Researcher: This site mixes exposed acids and polar groups with aromatic rings and glycine-rich helices. How can an antibody cover the greasy parts while satisfying the polar ones?

The target, a DUF732 domain-containing protein from Mycolicibacter arupensis: MRPARCVFAAAVVATVFAAPSHADVDTDFAERLHGYGIYGARDYNAWLGKLVCKRLVNGVDHNAFDSVAFVGNNLHGSDTEQAWQFVGTALSTYCPDKTIVLEQAGGIR

The starting antibody Fv: VH: QVQLQESGPGLVEPSGTLSLTCAVSGGSDYVLYYYTWVRQTPGTGLEWIGEIGLERKTKYNPSLKSRVTISVDKSKNQFSLKLSSVIAADTAAYYCARGLLLDPDSAYWGQGTLVTVSS VL: DIQMTQSPSSLSASVGDRVSITCRASQNVGYRLNWYQQKPGKAPKLLINAASNLLSGVPSRVSGSGSGTDFTLTISSLQSEDFATYYCQQNHRDTRTFGQGTKVEIK

The predicted pose of the binder on its target:
């Protein structure tokens, strides 16, 4: 693809870097999940990871335990360890400002 | 820095109870730690005994489950192993380890302690 | 119970050799397979988790592959620090099982 002609409105250069960014971020997420032995459809996992973030932002989930229960019900074939790993990876990938819930789950002190 | 150190009697009589403690220095309280006991003999190599941690859930080697208890004392920053009704085959080097669920690179092991089951 | 069978039990090799160690699980463990290295008098050191994920500080000549029941650890060009015993370990769900180990010795 030659983006120079169709994305010069900052859109050409920014779109080249931005157009793959959704796939790059979601691909990066999938690769990080592979480090925990979590495989499956990339787009489903990315959707689920973003939903973890949205549920915390919207107050549907109030803490990491709620998020882990949600993932456990929706990440087919996962065990409890993998549900925590999924949540932790989703937070650090898609909503780093929400990683505080992991520390709160640890009962800091 | 995090350090783990095993302690306990090095000699246990047959049919008695093997009891070890792993002291953890450094680090912070975190629900996402898991605490593991592993043993090793020249004849059988490494054998996982069990672990405790995630949501305080225990998991035990099925071959040892009827005889093993792993527990955590957070006030002392320690976790322990008890193995009842010991036999000569329980003679081994015993290792403790602590891992972080979200960071496999942050696993720390003790140096191991030999426990001999002999009369 | 999931049994892990490692092959070979020992091998002799020279610096620069390519070596491969295999591990077979008695049941499907997916990608929940770890590789450990152990040197005499030391605790085991995790090299690879999730079948193929290299831990930090592990040289790129070390690699893991496989899924399900069949797994391989490969060292593409053996170095002097690679002479050790290697163990696979499944960590599928509620149990952990080590293979019996593979001793890699200098020829």

Modeller: All structures and binding effects here are computed rather than measured, and may be mistaken. Numbering is sequential along each chain, not by an antibody scheme. At the start, heavy-chain loops gather around target W84, while heavy K59, light R32 and light R96 pair with target E81.

Researcher: Would ordering heavy Y30->S, L32->A and L54->G together give me a better binder?

Modeller: No, a much worse predicted binder. Heavy Y30 packs on target E103, and heavy L32 and L54 both on target W84. The variant has no reliable pose, perhaps because so much packing surface goes at once.

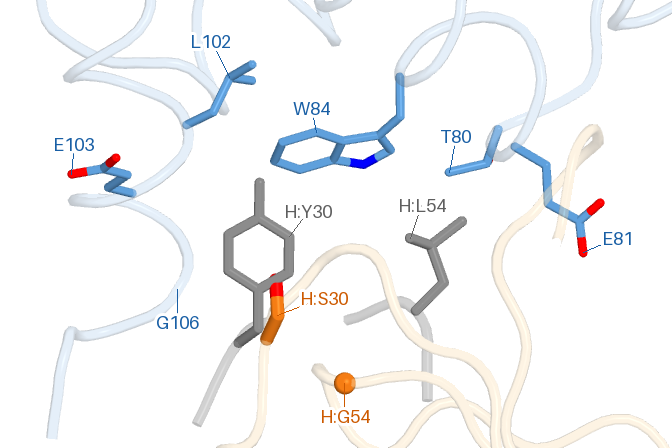
Heavy Y30->S and L54->G on the earlier pose near target W84 and E103, with old side chains gray, new ones orange and the target blue. Each close-up shows one of several predicted models, with close polar atoms joined by dashes; the description keeps to bonds found in a majority of the models.

Researcher: Would heavy Y30->D with G53->L outcompete the running best?

Modeller: Yes, plausibly; it is predicted to, and becomes the running best. Heavy position 30 loses target E103, while heavy L53 grazes target T80 and W84. Some neighbouring contacts go, but heavy R56 gains target F65, and heavy K57 and K74 hydrogen-bond to target T80 and G106. That resettling may explain the gain.

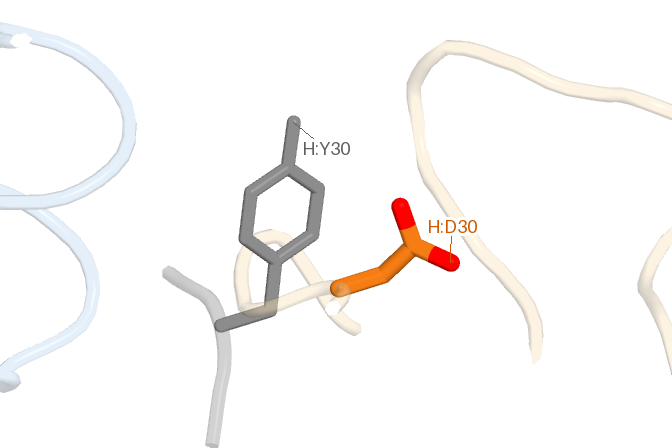
Heavy Y30->D on the new pose, with no target residue close enough to draw.

Researcher: Is heavy V31->L with light R32->S tighter or looser?

Modeller: Looser, as modelled. Heavy position 31 only brushes target G106 either way. Light R32 packs on target Q82, which serine hardly reaches, so lost reach may matter.

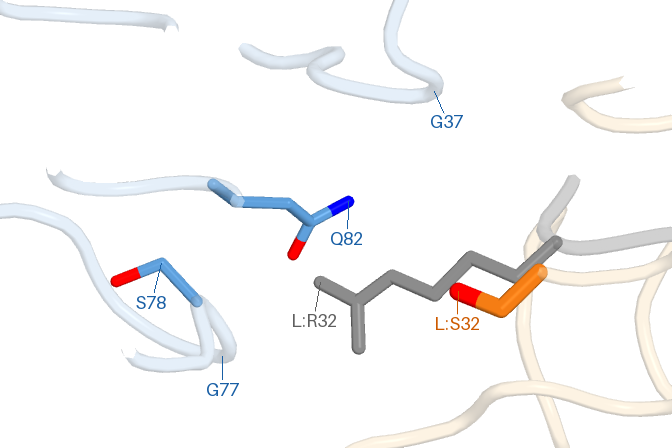
Light R32->S near target G37 and Q82.

Researcher: What's the verdict on heavy L101->Y?

Modeller: Unfavorable: much weaker predicted binding. This CDR-H3 leucine packs on target E81 and W84, its backbone hydrogen-bonding to target Q85. Tyrosine leaves no dependable pose, suggesting the ring is too bulky.

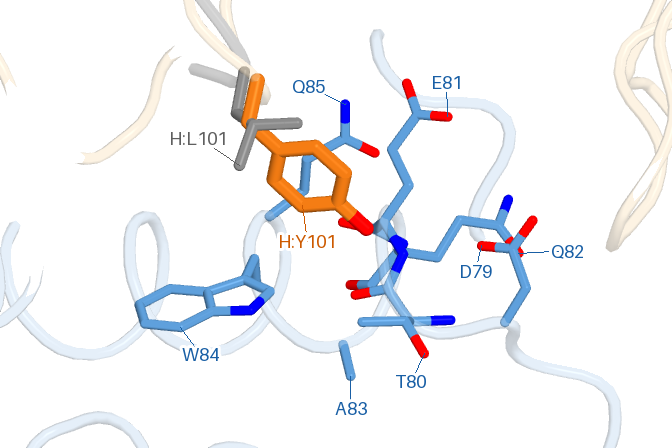
Heavy L101->Y on the earlier pose, among target E81, W84 and Q85.

Researcher: Would heavy L32->F and K59->Q with light Y31->R give me a better binder?

Modeller: No, a far worse one in prediction. Heavy F32 keeps target W84 and L102 and adds G106, and light R31 still meets target Y39. However, heavy position 59 loses its salt bridge to target D79, and light D94 comes near that acid. Repulsion may contribute.

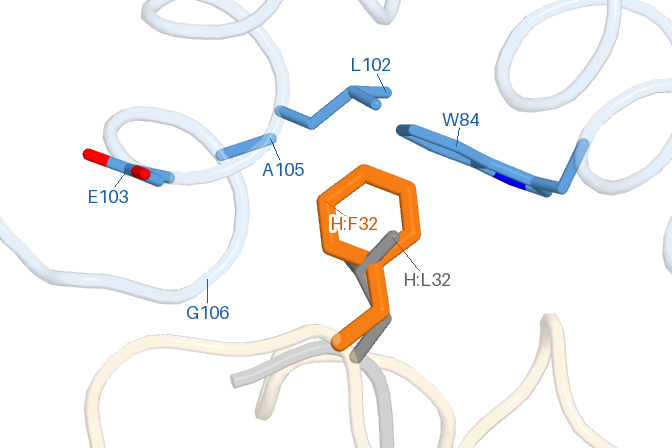
Heavy L32->F beside target W84, L102 and G106.

Researcher: Would heavy D30->Y and K59->N with light D94->N outcompete the running best?

Modeller: Yes, the prediction favors it, and all three carry forward. Heavy position 30 stays out of contact, and heavy N59 gives up the bridge to target D79. Light N94, in CDR-L3, now hydrogen-bonds to target D79 and T80, where aspartate had no steady contact. A neutral amide plausibly suits this acidic patch, though its share isn't isolated.

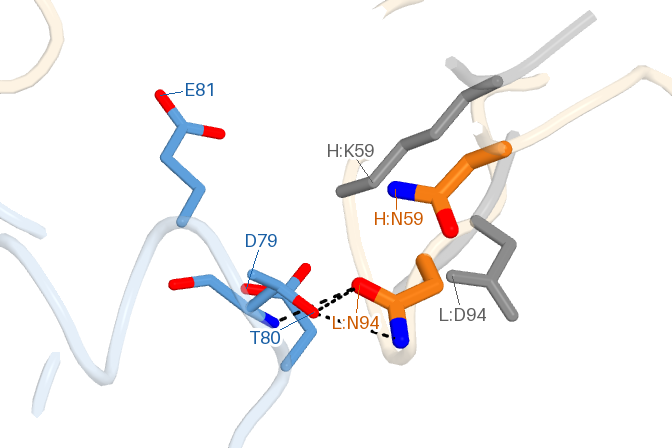
Light D94->N and heavy K59->N near target D79, T80 and E81.

Researcher: Tighter or looser with heavy R56->K and P104->V?

Modeller: Predicted to be looser. Heavy V104 still packs on target Y36, but heavy K56 loses target F65. Arginine's flat end may suit that ring better, or proline may steady CDR-H3.

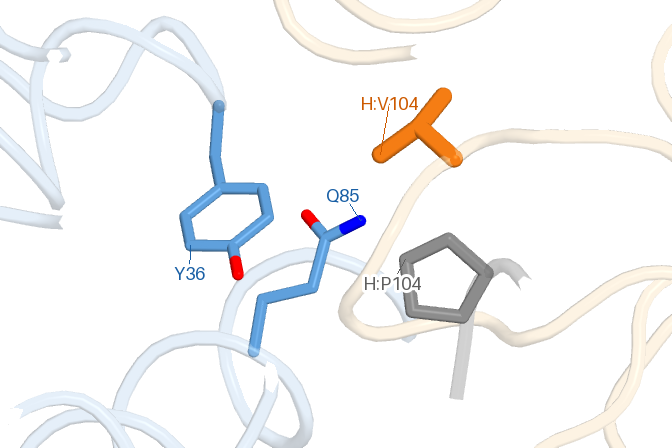
Heavy P104->V on the new pose, near target Y36 and Q85.

Researcher: What's the verdict on heavy L53->Q and K57->H with light N94->E?

Modeller: Unfavorable: far weaker computed binding. Heavy H57 adds a hydrogen bond to target T80, but heavy Q53 only skims the target T80 and E81 that leucine packed on. Light E94 keeps just a bond to the target T80 backbone, and its charge probably sits badly near target D79.

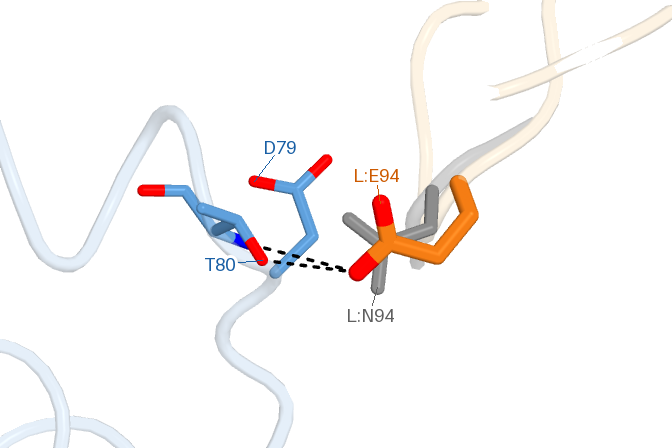
Light N94->E beside target D79 and T80.

Researcher: Would ordering heavy L32->T improve my binder?

Modeller: No, it is expected to bind worse. This CDR-H1 leucine packs on target L102, which the shorter, more polar threonine scarcely reaches.

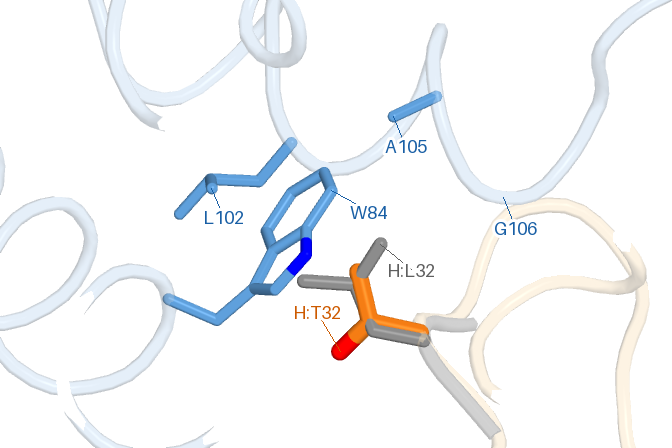
Heavy L32->T near target W84 and L102.

Researcher: Would heavy D29->Q and E55->D with light R96->N outcompete the running best?

Modeller: No, it is predicted to lose heavily. Neither heavy position has a steady contact before or after. Light R96 forms salt bridges with target D79 and E81, and asparagine loses both, the likeliest cause.

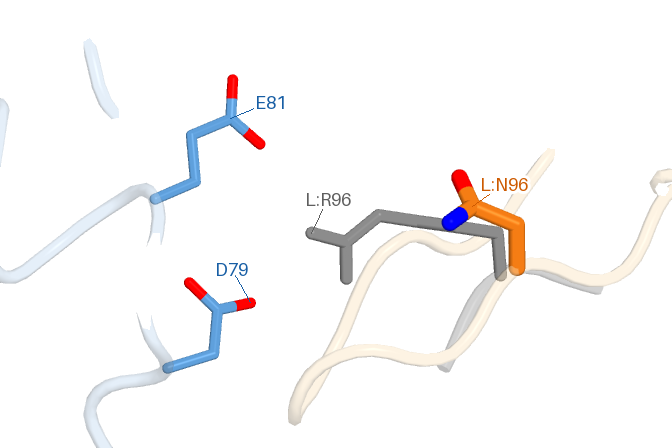
Light R96->N near target D79 and E81.

Researcher: Is heavy L101->I tighter or looser?

Modeller: Tighter in the prediction, making it the running best. Isoleucine keeps the packing on target W84 and the backbone bond to target Q85, but leaves target E81, and heavy L53 leaves target T80. The contacts don't explain the gain.

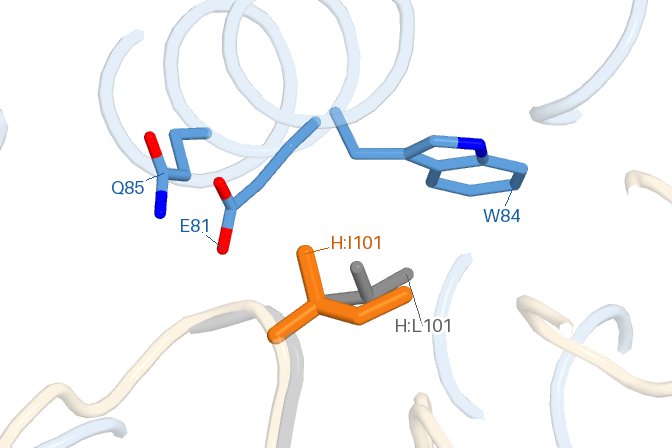
Heavy L101->I among target E81, W84 and Q85.

Researcher: What's the verdict on heavy I101->V with light Y31->N and R96->Y?

Modeller: Unfavorable: much weaker modelled binding. The old side chains hold target W84, Y39 and E81 respectively, and the variant finds no trustworthy pose. With three supports altered, none can be singled out.

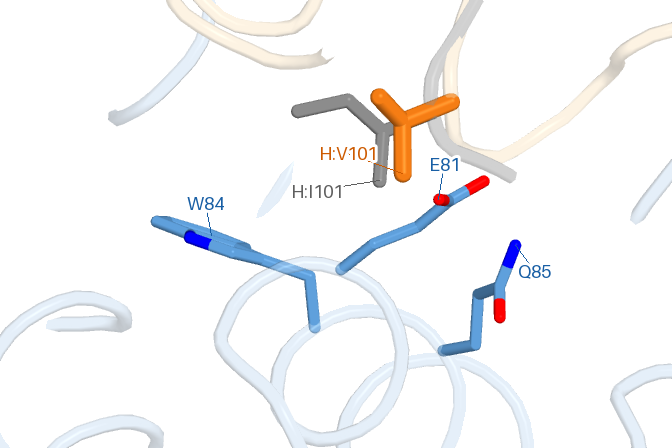
Heavy I101->V near target E81, W84 and Q85.

Researcher: Would light R32->E give me a better binder?

Modeller: No, a worse predicted binder. In the running best, this CDR-L1 arginine bridges to target D79 and E81 and hydrogen-bonds to target Q85 and the Y36 backbone. Glutamate lies against target R109 in a different pose, probably repelled by the acids.

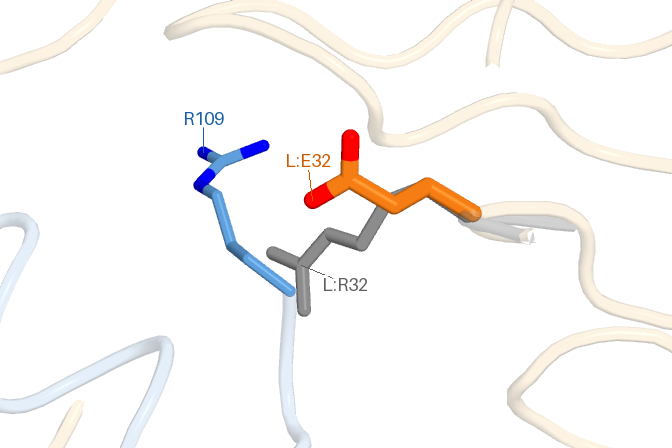
Light R32->E on the new pose, beside target R109.

Researcher: Would heavy P104->S outcompete the running best?

Modeller: No, it is expected to lose badly. Proline packs on target Y36 and serine doesn't. The pose shifts, with heavy Y30 and V31 gaining contacts while heavy K74 and light Y31 lose theirs. Proline may supply both nonpolar surface and stiffness.

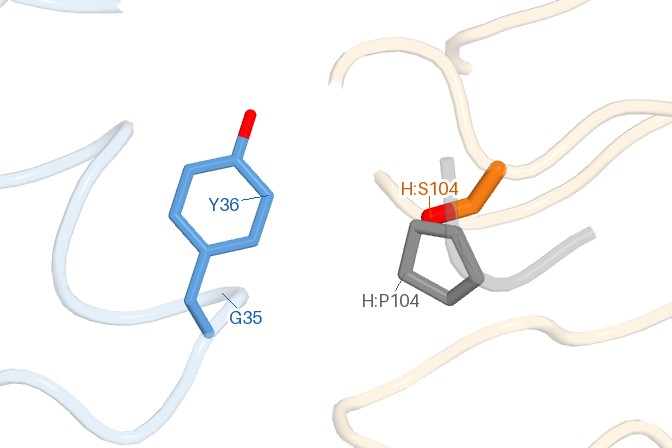
Heavy P104->S near target G35 and Y36.

Researcher: Tighter or looser with heavy L53->I plus light S56->A and N94->K?

Modeller: Much looser, as computed. Heavy position 53 trades target E81 for T80, and light position 56 stays out of contact. Light K94 loses asparagine's hydrogen bonds and merely grazes target D79, which also loses light R32 and R93. Positive charge apparently cannot replace well-placed bonds here.

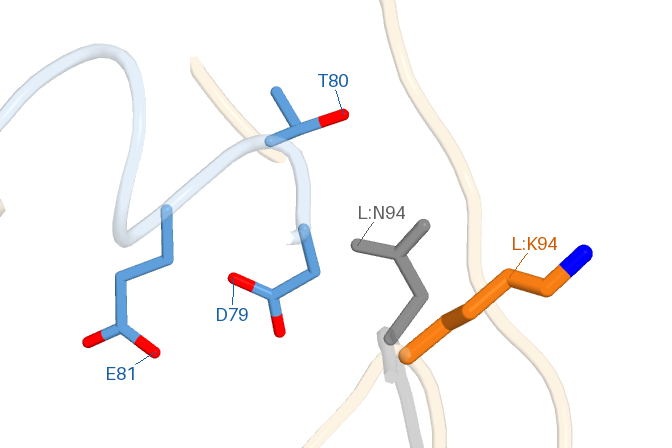
Light N94->K near target D79, T80 and E81.

Researcher: What's the verdict on light Y31->D, N49->D and N53->D?

Modeller: Unfavorable: far weaker predicted binding. The tyrosine's packing on target Y39 disappears, as do the asparagines' bonds to the target backbone at H34 and G35. Light D49 pairs with target R109 in another pose. Aspartate cannot donate side-chain hydrogen bonds, which may contribute.

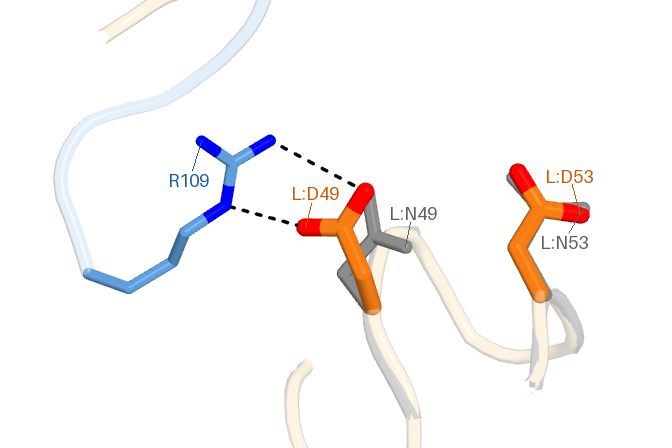
Light N49->D and N53->D on the new pose, near target R109.

Researcher: Which design is best overall?

Modeller: The one carrying heavy G53->L, K59->N and L101->I with light D94->N, heavy position 30 having returned to tyrosine. It is predicted to bind far better than the start, with a confidently modelled interface.

Its sequence: VH: QVQLQESGPGLVEPSGTLSLTCAVSGGSDYVLYYYTWVRQTPGTGLEWIGEILLERKTNYNPSLKSRVTISVDKSKNQFSLKLSSVIAADTAAYYCARGLILDPDSAYWGQGTLVTVSS VL: DIQMTQSPSSLSASVGDRVSITCRASQNVGYRLNWYQQKPGKAPKLLINAASNLLSGVPSRVSGSGSGTDFTLTISSLQSEDFATYYCQQNHRNTRTFGQGTKVEIK

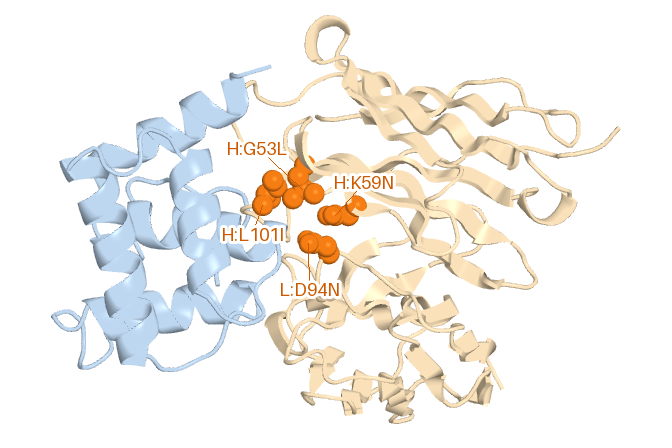
The final complex, target pale blue and binder pale orange, with side chains differing from the start as orange spheres.

Researcher: So what does this target want?

Modeller: The predictions favor aliphatic side chains around target W84, with isoleucine at heavy 101 and leucine at heavy 32 and 54, and proline at heavy 104 against target Y36. At the acidic patch of target D79 and E81, they favor arginines at light 32 and 96, with asparagine bonding from light 94. Heavy L53 and R56 and light Y31, N49 and N53 look worth keeping, though that evidence comes from combined edits. The predictions argue against tyrosine at heavy 101, small polar residues at heavy 32 or 104, an acid at light 32, and probably either charge at light 94.